# Reading the interface between a minibinder and a Kocuria XRE family regulator

The starting design is a helical minibinder of 83 residues that rests its second and third helices against a mostly helical surface. That surface belongs to the target, an XRE family transcriptional regulator from Kocuria, whose sequence here may cover just one domain. All structures and binding outcomes described here are computed, not measured.

Target sequence: MQYLRSVLPHGTISVMTTHKQLALSIRSRMALRDMTQAGLADAIGMGRSALSARMGGSREFTFSELQAIAAALGVSLRDLLPATEEEQR

Starting design: DIEEILKEGEEILKKYDFPNSFKKFVRDMIVTIRSLMKELKDLLAAEKTEENIELIAITIIEIKAYVDSFIYIMPNAVAEALQ

In silico complex, binder last:
Amino acid sequence: MQYLRSVLPHGTISVMTTHKQLALSIRSRMALRDMTQAGLADAIGMGRSALSARMGGSREFTFSELQAIAAALGVSLRDLLPATEEEQR
Amino acid sequence: DIEEILKEGEEILKKYDFPNSFKKFVRDMIVTIRSLMKELKDLLAAEKTEENIELIAITIIEIKAYVDSFIYIMPNAVAEALQ
Repeated sequence: MQYLRSVLPHGTISVMTTHKQLALSIRSRMALRDMTQAGLADAIGMGRSALSARMGGSREFTFSELQAIAAALGVSLRDLLPATEEEQR
Repeated sequence: DIEEILKEGEEILKKYDFPNSFKKFVRDMIVTIRSLMKELKDLLAAEKTEENIELIAITIIEIKAYVDSFIYIMPNAVAEALQ
């Protein structure tokens, strides 16, 4: 915790908040459907520990993984993602 | 005002019939935001060392990330509840 605060560059803090917001978006939609993290992992064919690492932020989601998550949650990928104008660079 | 935003969220949970897992998720977010606000208050009262000033900035960023998510999530949930 202190380590992250003292060594992270400016842009890294912004990236971490974006991942946090994505994880919250996914969790909120799971909660609305009474879907567990294990249930989501099963629905998208991902290992439970692999999904946990991505939800916790220690690993990043790939684009195909996000597409699978959106499909499992019954939403479009656009609806799942926070505002991502920087993604266009 | 953040506390007013959180209170509005609590009223939404009372007004609409949401799954228990969603109500727990929202209540956990509210607890987290209130905890971060208390942490910020304590930092603002403490000595202004360079480390404490950095922690203040980080804490504000975290609060903003959670509050922005809360403001986004609640209307979407209400819309889904109404169909």

The binder's Phe18, Pro19, Phe22 and Ala77 gather around target Leu32, while its Phe25, Tyr66 and Ile73 meet target Leu24. Salt bridges flank this hydrophobic patch, joining binder Glu62 to target Lys20 and binder Glu80 to target Arg33. Each round modifies the best design so far and is compared with it.

## Round 1: F22L and A77M

What follows from leucine at 22 in helix 2 and methionine at 77 in helix 3?

Result: Predicted binding is greatly reduced, and the starting design stays. Binder Phe22 originally lies against target Ala31 and Leu32, and Ala77 also meets Leu32. The variant has no reliable pose, but shrinking one side chain and enlarging the other may spoil the fit around that leucine.

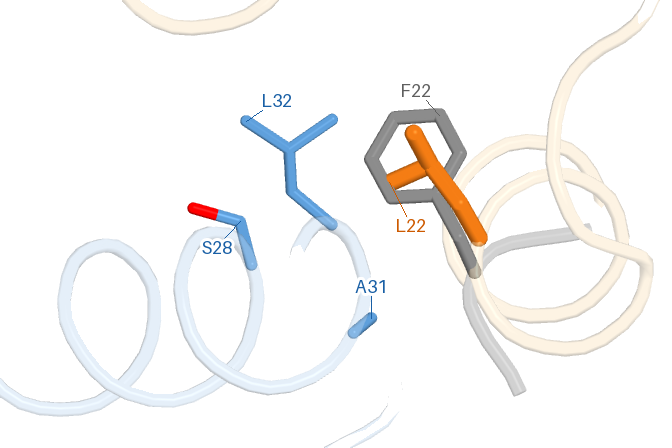
F22L beside target Ser28, Ala31 and Leu32, with the old side chain gray, the new one orange and target residues blue. Dashes in these pictures mark polar contacts in a single prediction; the text goes by what most predictions agree on, which may be fewer bonds.

## Round 2: F18I and E62K

How does the design fare with isoleucine in a loop and a charge reversal in helix 3?

Result: The pair sharply reduces predicted binding and is dropped. Binder Phe18 had covered target Leu32, and Glu62 had paired with target Lys20. Lysine at 62 could repel Lys20, though the new contacts cannot be established.

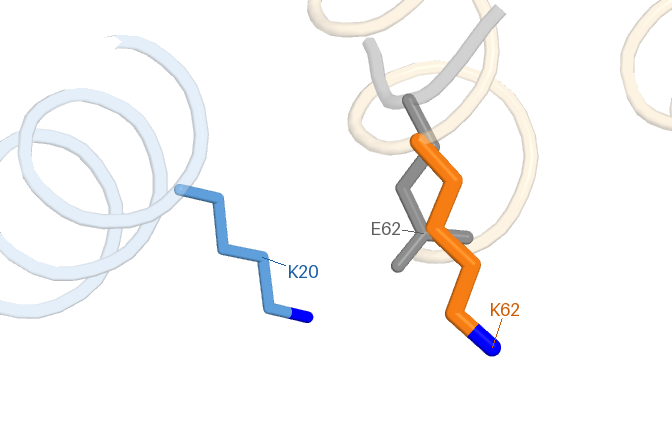
E62K beside target Lys20.

## Round 3: F22W and I73Y

What do larger, aromatic side chains do in helices 2 and 3?

Result: Predicted binding is greatly reduced, so neither is kept. Binder Phe22 had fitted against target Ala31 and Leu32, and Ile73 against target Leu24 and Ser28. Crowding is plausible, but there is no dependable model of the complex to confirm it.

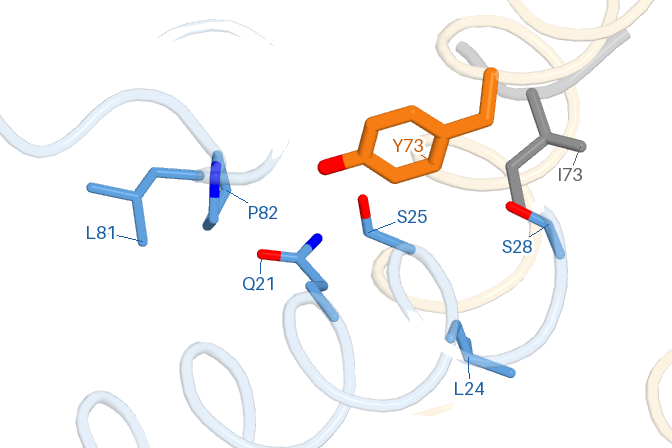
I73Y laid onto the earlier design's pose, near target Leu24, Ser28 and Leu81.

## Round 4: F25Q and L55E

What happens when hydrophobic residues in helices 2 and 3 become polar?

Result: A large reduction in predicted binding rules out the pair. Binder Phe25 had spanned target Leu24, Arg27, Ser28 and Ala31, whereas Leu55 only grazed target Arg5. Losing the ring's broad nonpolar surface seems the likelier cause, although the variant's placement is uncertain.

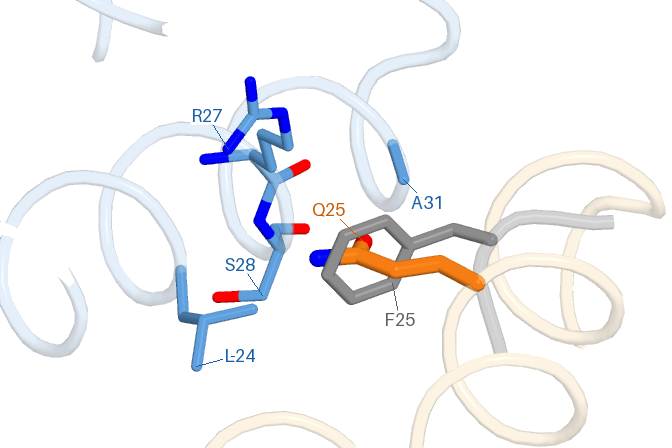
F25Q beside target Leu24, Arg27, Ser28 and Ala31.

## Round 5: F18R and L55F

How does a loop arginine combine with phenylalanine in helix 3?

Result: Predicted binding is again greatly reduced, and both are discarded. No trustworthy pose shows whether binder Phe55 builds on leucine's faint contact with target Arg5. Both variants lacking Phe18 fare badly, suggesting that target Leu32 favors the ring, but neither isolates that replacement.

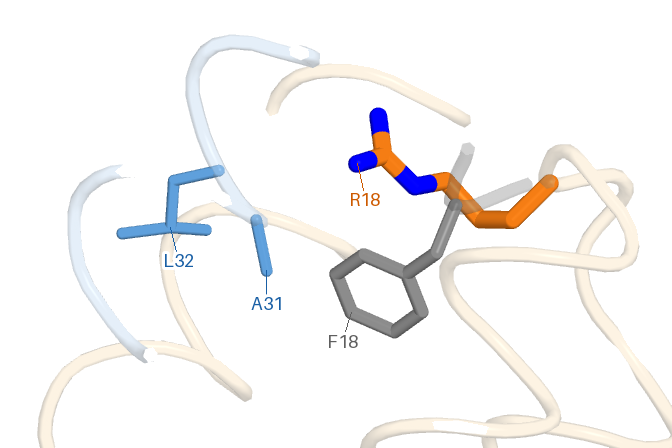
F18R beside target Ala31 and Leu32.

## Round 6: P19I and I73T

What comes of isoleucine in the loop and threonine in helix 3?

Result: Predicted binding is strongly reduced, leaving the starting design in place. Binder Pro19 had touched target Leu32, and Ile73 target Leu24 and Ser28. The variant cannot be placed with confidence; losing proline may loosen the loop, and threonine offers less nonpolar surface.

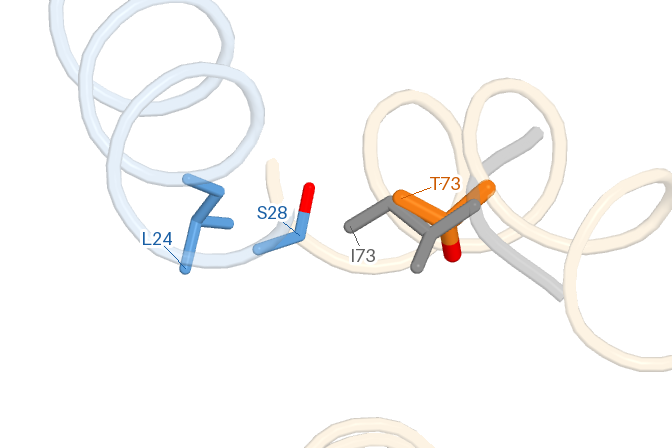
I73T laid onto the earlier design's pose, beside target Leu24 and Ser28.

## Round 7: K41E and Y72R

What do a charge reversal in helix 2 and arginine in helix 3 bring?

Result: Predicted binding is improved, and this becomes the best design so far. Binder Tyr72 had hydrogen-bonded to target Arg29 and the backbone of Asp79. Arg72 bonds to the target backbone at Arg78, Asp79 and Leu81 and rests on Pro82, despite the nearby positive charge of Arg29. A flexible polar side chain may suit this stretch better than a ring. Position 41 has no lasting target contact before or after, but its contribution cannot be separated out.

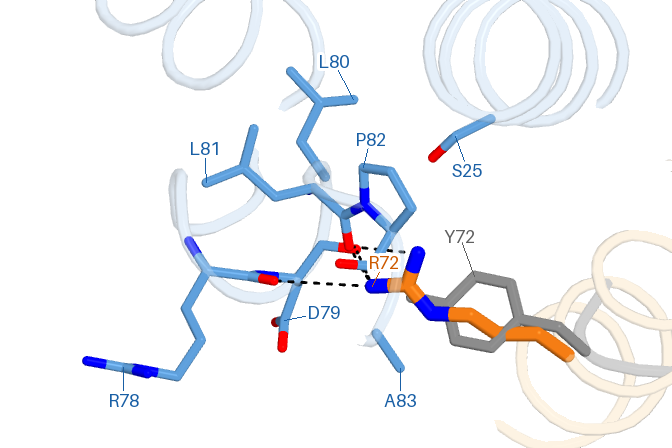
Y72R beside target Arg78, Asp79, Leu81 and Pro82.

## Round 8: L55K and E62N

How does helix 3 respond to lysine at 55 and asparagine at 62?

Result: Predicted binding is essentially unchanged, and the pair is not adopted. Binder Glu62 had formed salt bridges with target Arg5 and Lys20, but Asn62 only brushes Lys20. Binder positions 55 and 58 also leave Arg5. A new hydrogen bond from binder Asn76 to target Arg29 may offset these losses.

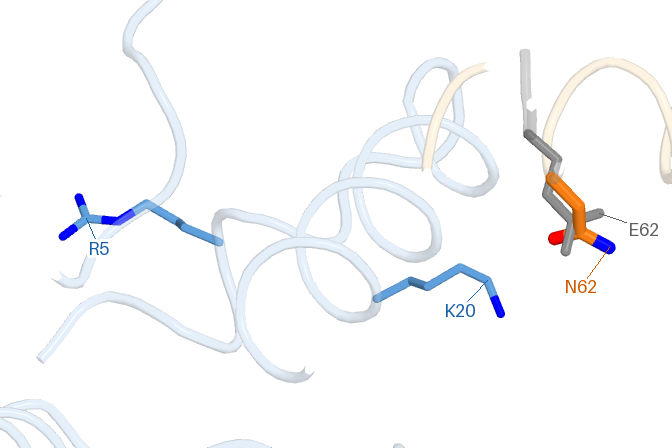
E62N beside target Arg5 and Lys20.

## Round 9: S35G and E62N

What if the same asparagine comes with glycine in helix 2?

Result: This time predicted binding is reduced, and neither is kept. Binder Asn62 trades the salt bridges for hydrogen bonds to the backbone of target Ser14 and Met16, and contact with Val15 and Met16. Binder Leu55 and Ile58 lose target Arg5. Position 35 has no persistent contact either way, though glycine might destabilize its helix.

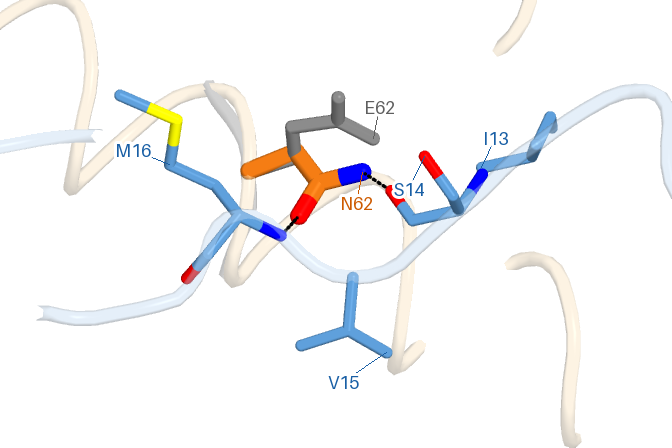
E62N with the old binder laid onto the new pose, near target Ile13, Ser14, Val15 and Met16.

## Round 10: E39K and N76P

What is the effect of lysine in helix 2 and proline in helix 3?

Result: Predicted binding is greatly reduced, and the pair is dropped. Binder Glu39's salt bridge to target Arg5 disappears, while position 76 still just skims target Arg29. Binder Phe18 also loses target Leu32, and Leu55 and Ile58 lose Arg5. The charge reversal, a helix distorted by proline, or both could be responsible.

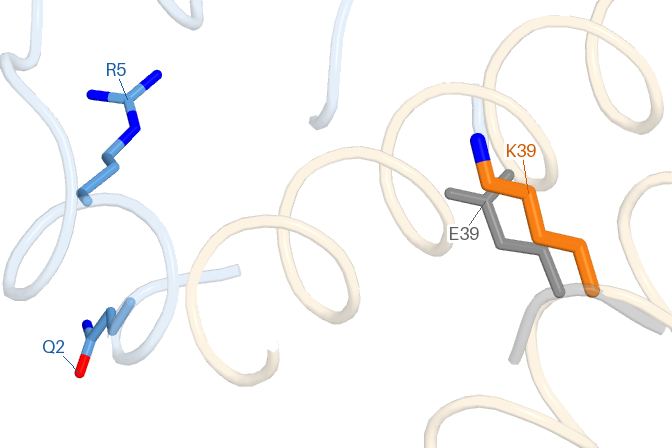
E39K beside target Gln2 and Arg5.

## Round 11: E62M and A77I

How does a more hydrophobic helix 3 perform?

Result: With predicted binding sharply reduced, it is set aside. Binder Met62 cannot form glutamate's salt bridges and scarcely reaches target Thr17 and Lys20. Ile77 still meets target Leu32, but binder Glu80 loses its bridge to target Arg33, perhaps because of the added bulk one turn away.

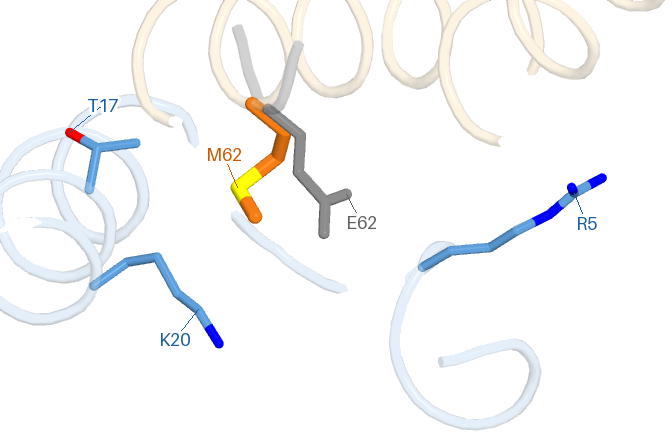
E62M beside target Arg5, Thr17 and Lys20.

## Round 12: T59I and I61A

What happens when helix 3 gains one isoleucine and gives up another?

Result: Predicted binding is about unchanged, so neither is carried forward. Binder Ala61 retains little of isoleucine's contact with target Ile13 and Thr17, and position 59 loses a glancing contact with target Arg5. Binder Leu55, Ala65 and Ile73 also shed interactions. The contacts do not explain why this costs so little.

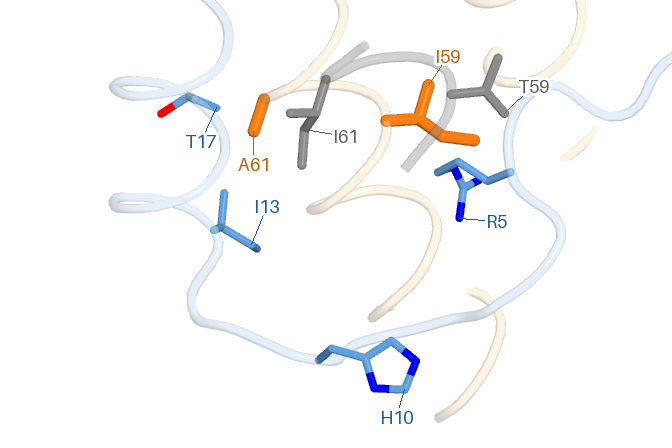
I61A and T59I near target Arg5, His10, Ile13 and Thr17.

## Round 13: D1G and P75S

What follows from glycine at the N-terminus and serine in helix 3?

Result: The pair improves predicted binding and joins the best design so far. Neither position steadily touches the target, before or after. Binder Asn76 gains a hydrogen bond to target Arg29, Arg72 no longer sits near that like charge, and Leu55 leaves target Arg5. Removing proline may let the helix settle, though D1G is not tested separately.

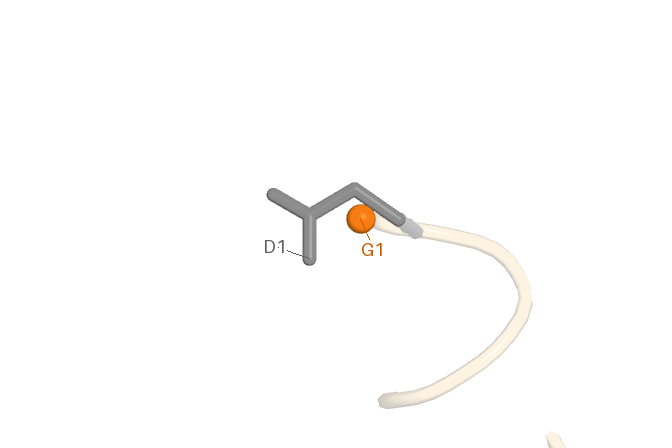
D1G, with no target residue close enough to be drawn.

## Round 14: L55K and R72E

How do lysine at 55 and a charge reversal at 72 affect helix 3?

Result: Predicted binding is effectively unchanged, and neither is adopted. Binder Lys55 loses leucine's contact with target Met1. Glu72 gives up arginine's hydrogen bond to the backbone of target Leu81, only brushing Asp79, Leu81 and Ala83. A new salt bridge from binder Glu80 to target Arg29 may compensate.

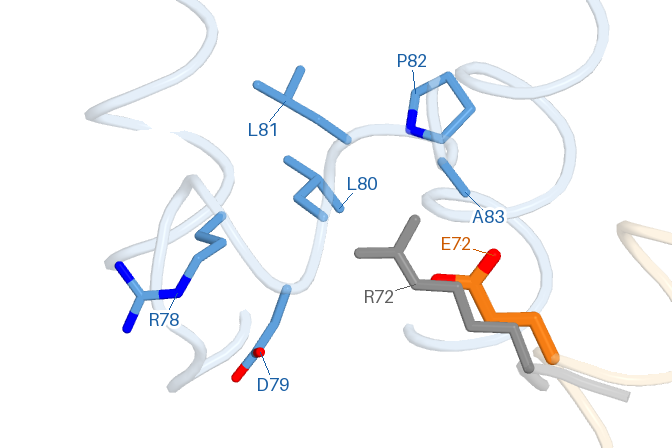
R72E beside target Asp79, Leu81 and Ala83.

## Round 15: S35G and E54A

What do smaller residues in helices 2 and 3 do?

Result: They leave predicted binding roughly unchanged and are not kept. Binder position 35 still lacks a steady contact. Ala54 now lightly touches target Ser6, and neighboring Leu55 settles against it, with no evident benefit.

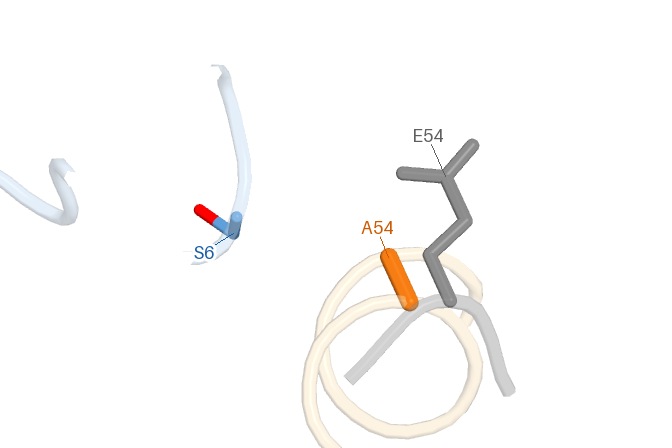
E54A beside target Ser6.

## Round 16: E39R and I61V

What comes of arginine in helix 2 and valine in helix 3?

Result: Predicted binding is about unchanged, and the best design so far stands. In this design, neither Glu39 nor Arg39 holds a target contact. Binder Val61 preserves isoleucine's contact with target Ile13 and adds Thr17, consistent with a conservative replacement.

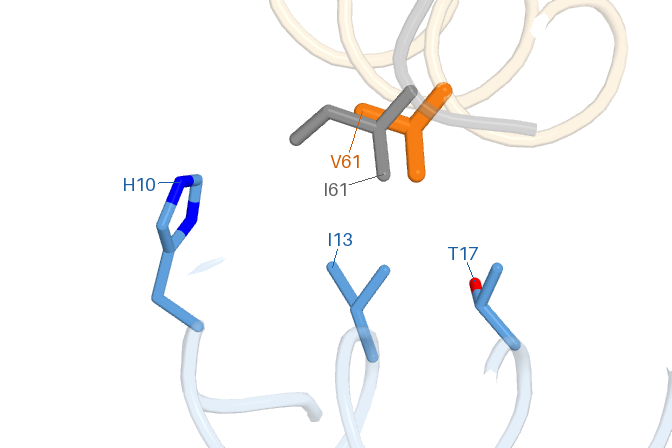
I61V beside target His10, Ile13 and Thr17.

## The design with D1G, K41E, Y72R and P75S

The overall best comes from round 13. Its predicted binding is greatly improved over the start, and its interface is modelled with confidence.

Final design: GIEEILKEGEEILKKYDFPNSFKKFVRDMIVTIRSLMKELEDLLAAEKTEENIELIAITIIEIKAYVDSFIRIMSNAVAEALQ

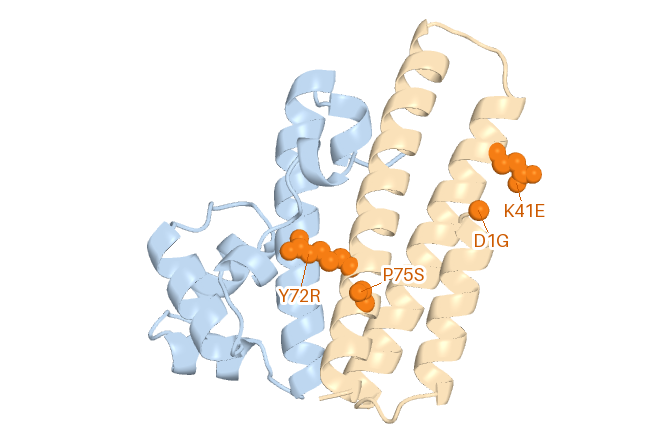
The final complex, with the target pale blue, the binder pale orange and side chains that differ from the start as orange spheres.

## What this target wants from a binder

The predictions favor keeping the hydrophobic center: binder Phe18, Pro19, Phe22 and a small Ala77 around target Leu32, and Phe25 and Ile73 along target Leu24 and Ser28. Every pair touching these positions greatly reduces predicted binding, though individual effects remain inferences.

Around that center, the favored design places Glu62 against target Lys20, Glu80 against target Arg33, and the hydrogen-bonding Ser21 and Asn76 against target Asp34 and Arg29, respectively. Position 72 appears to suit a flexible polar residue, not necessarily a positive one, while positions 55 and 61 tolerate some variation.

The predictions argue against resizing the central side chains or making them polar, against lysine or methionine at 62, and against proline at 75 or 76 in helix 3.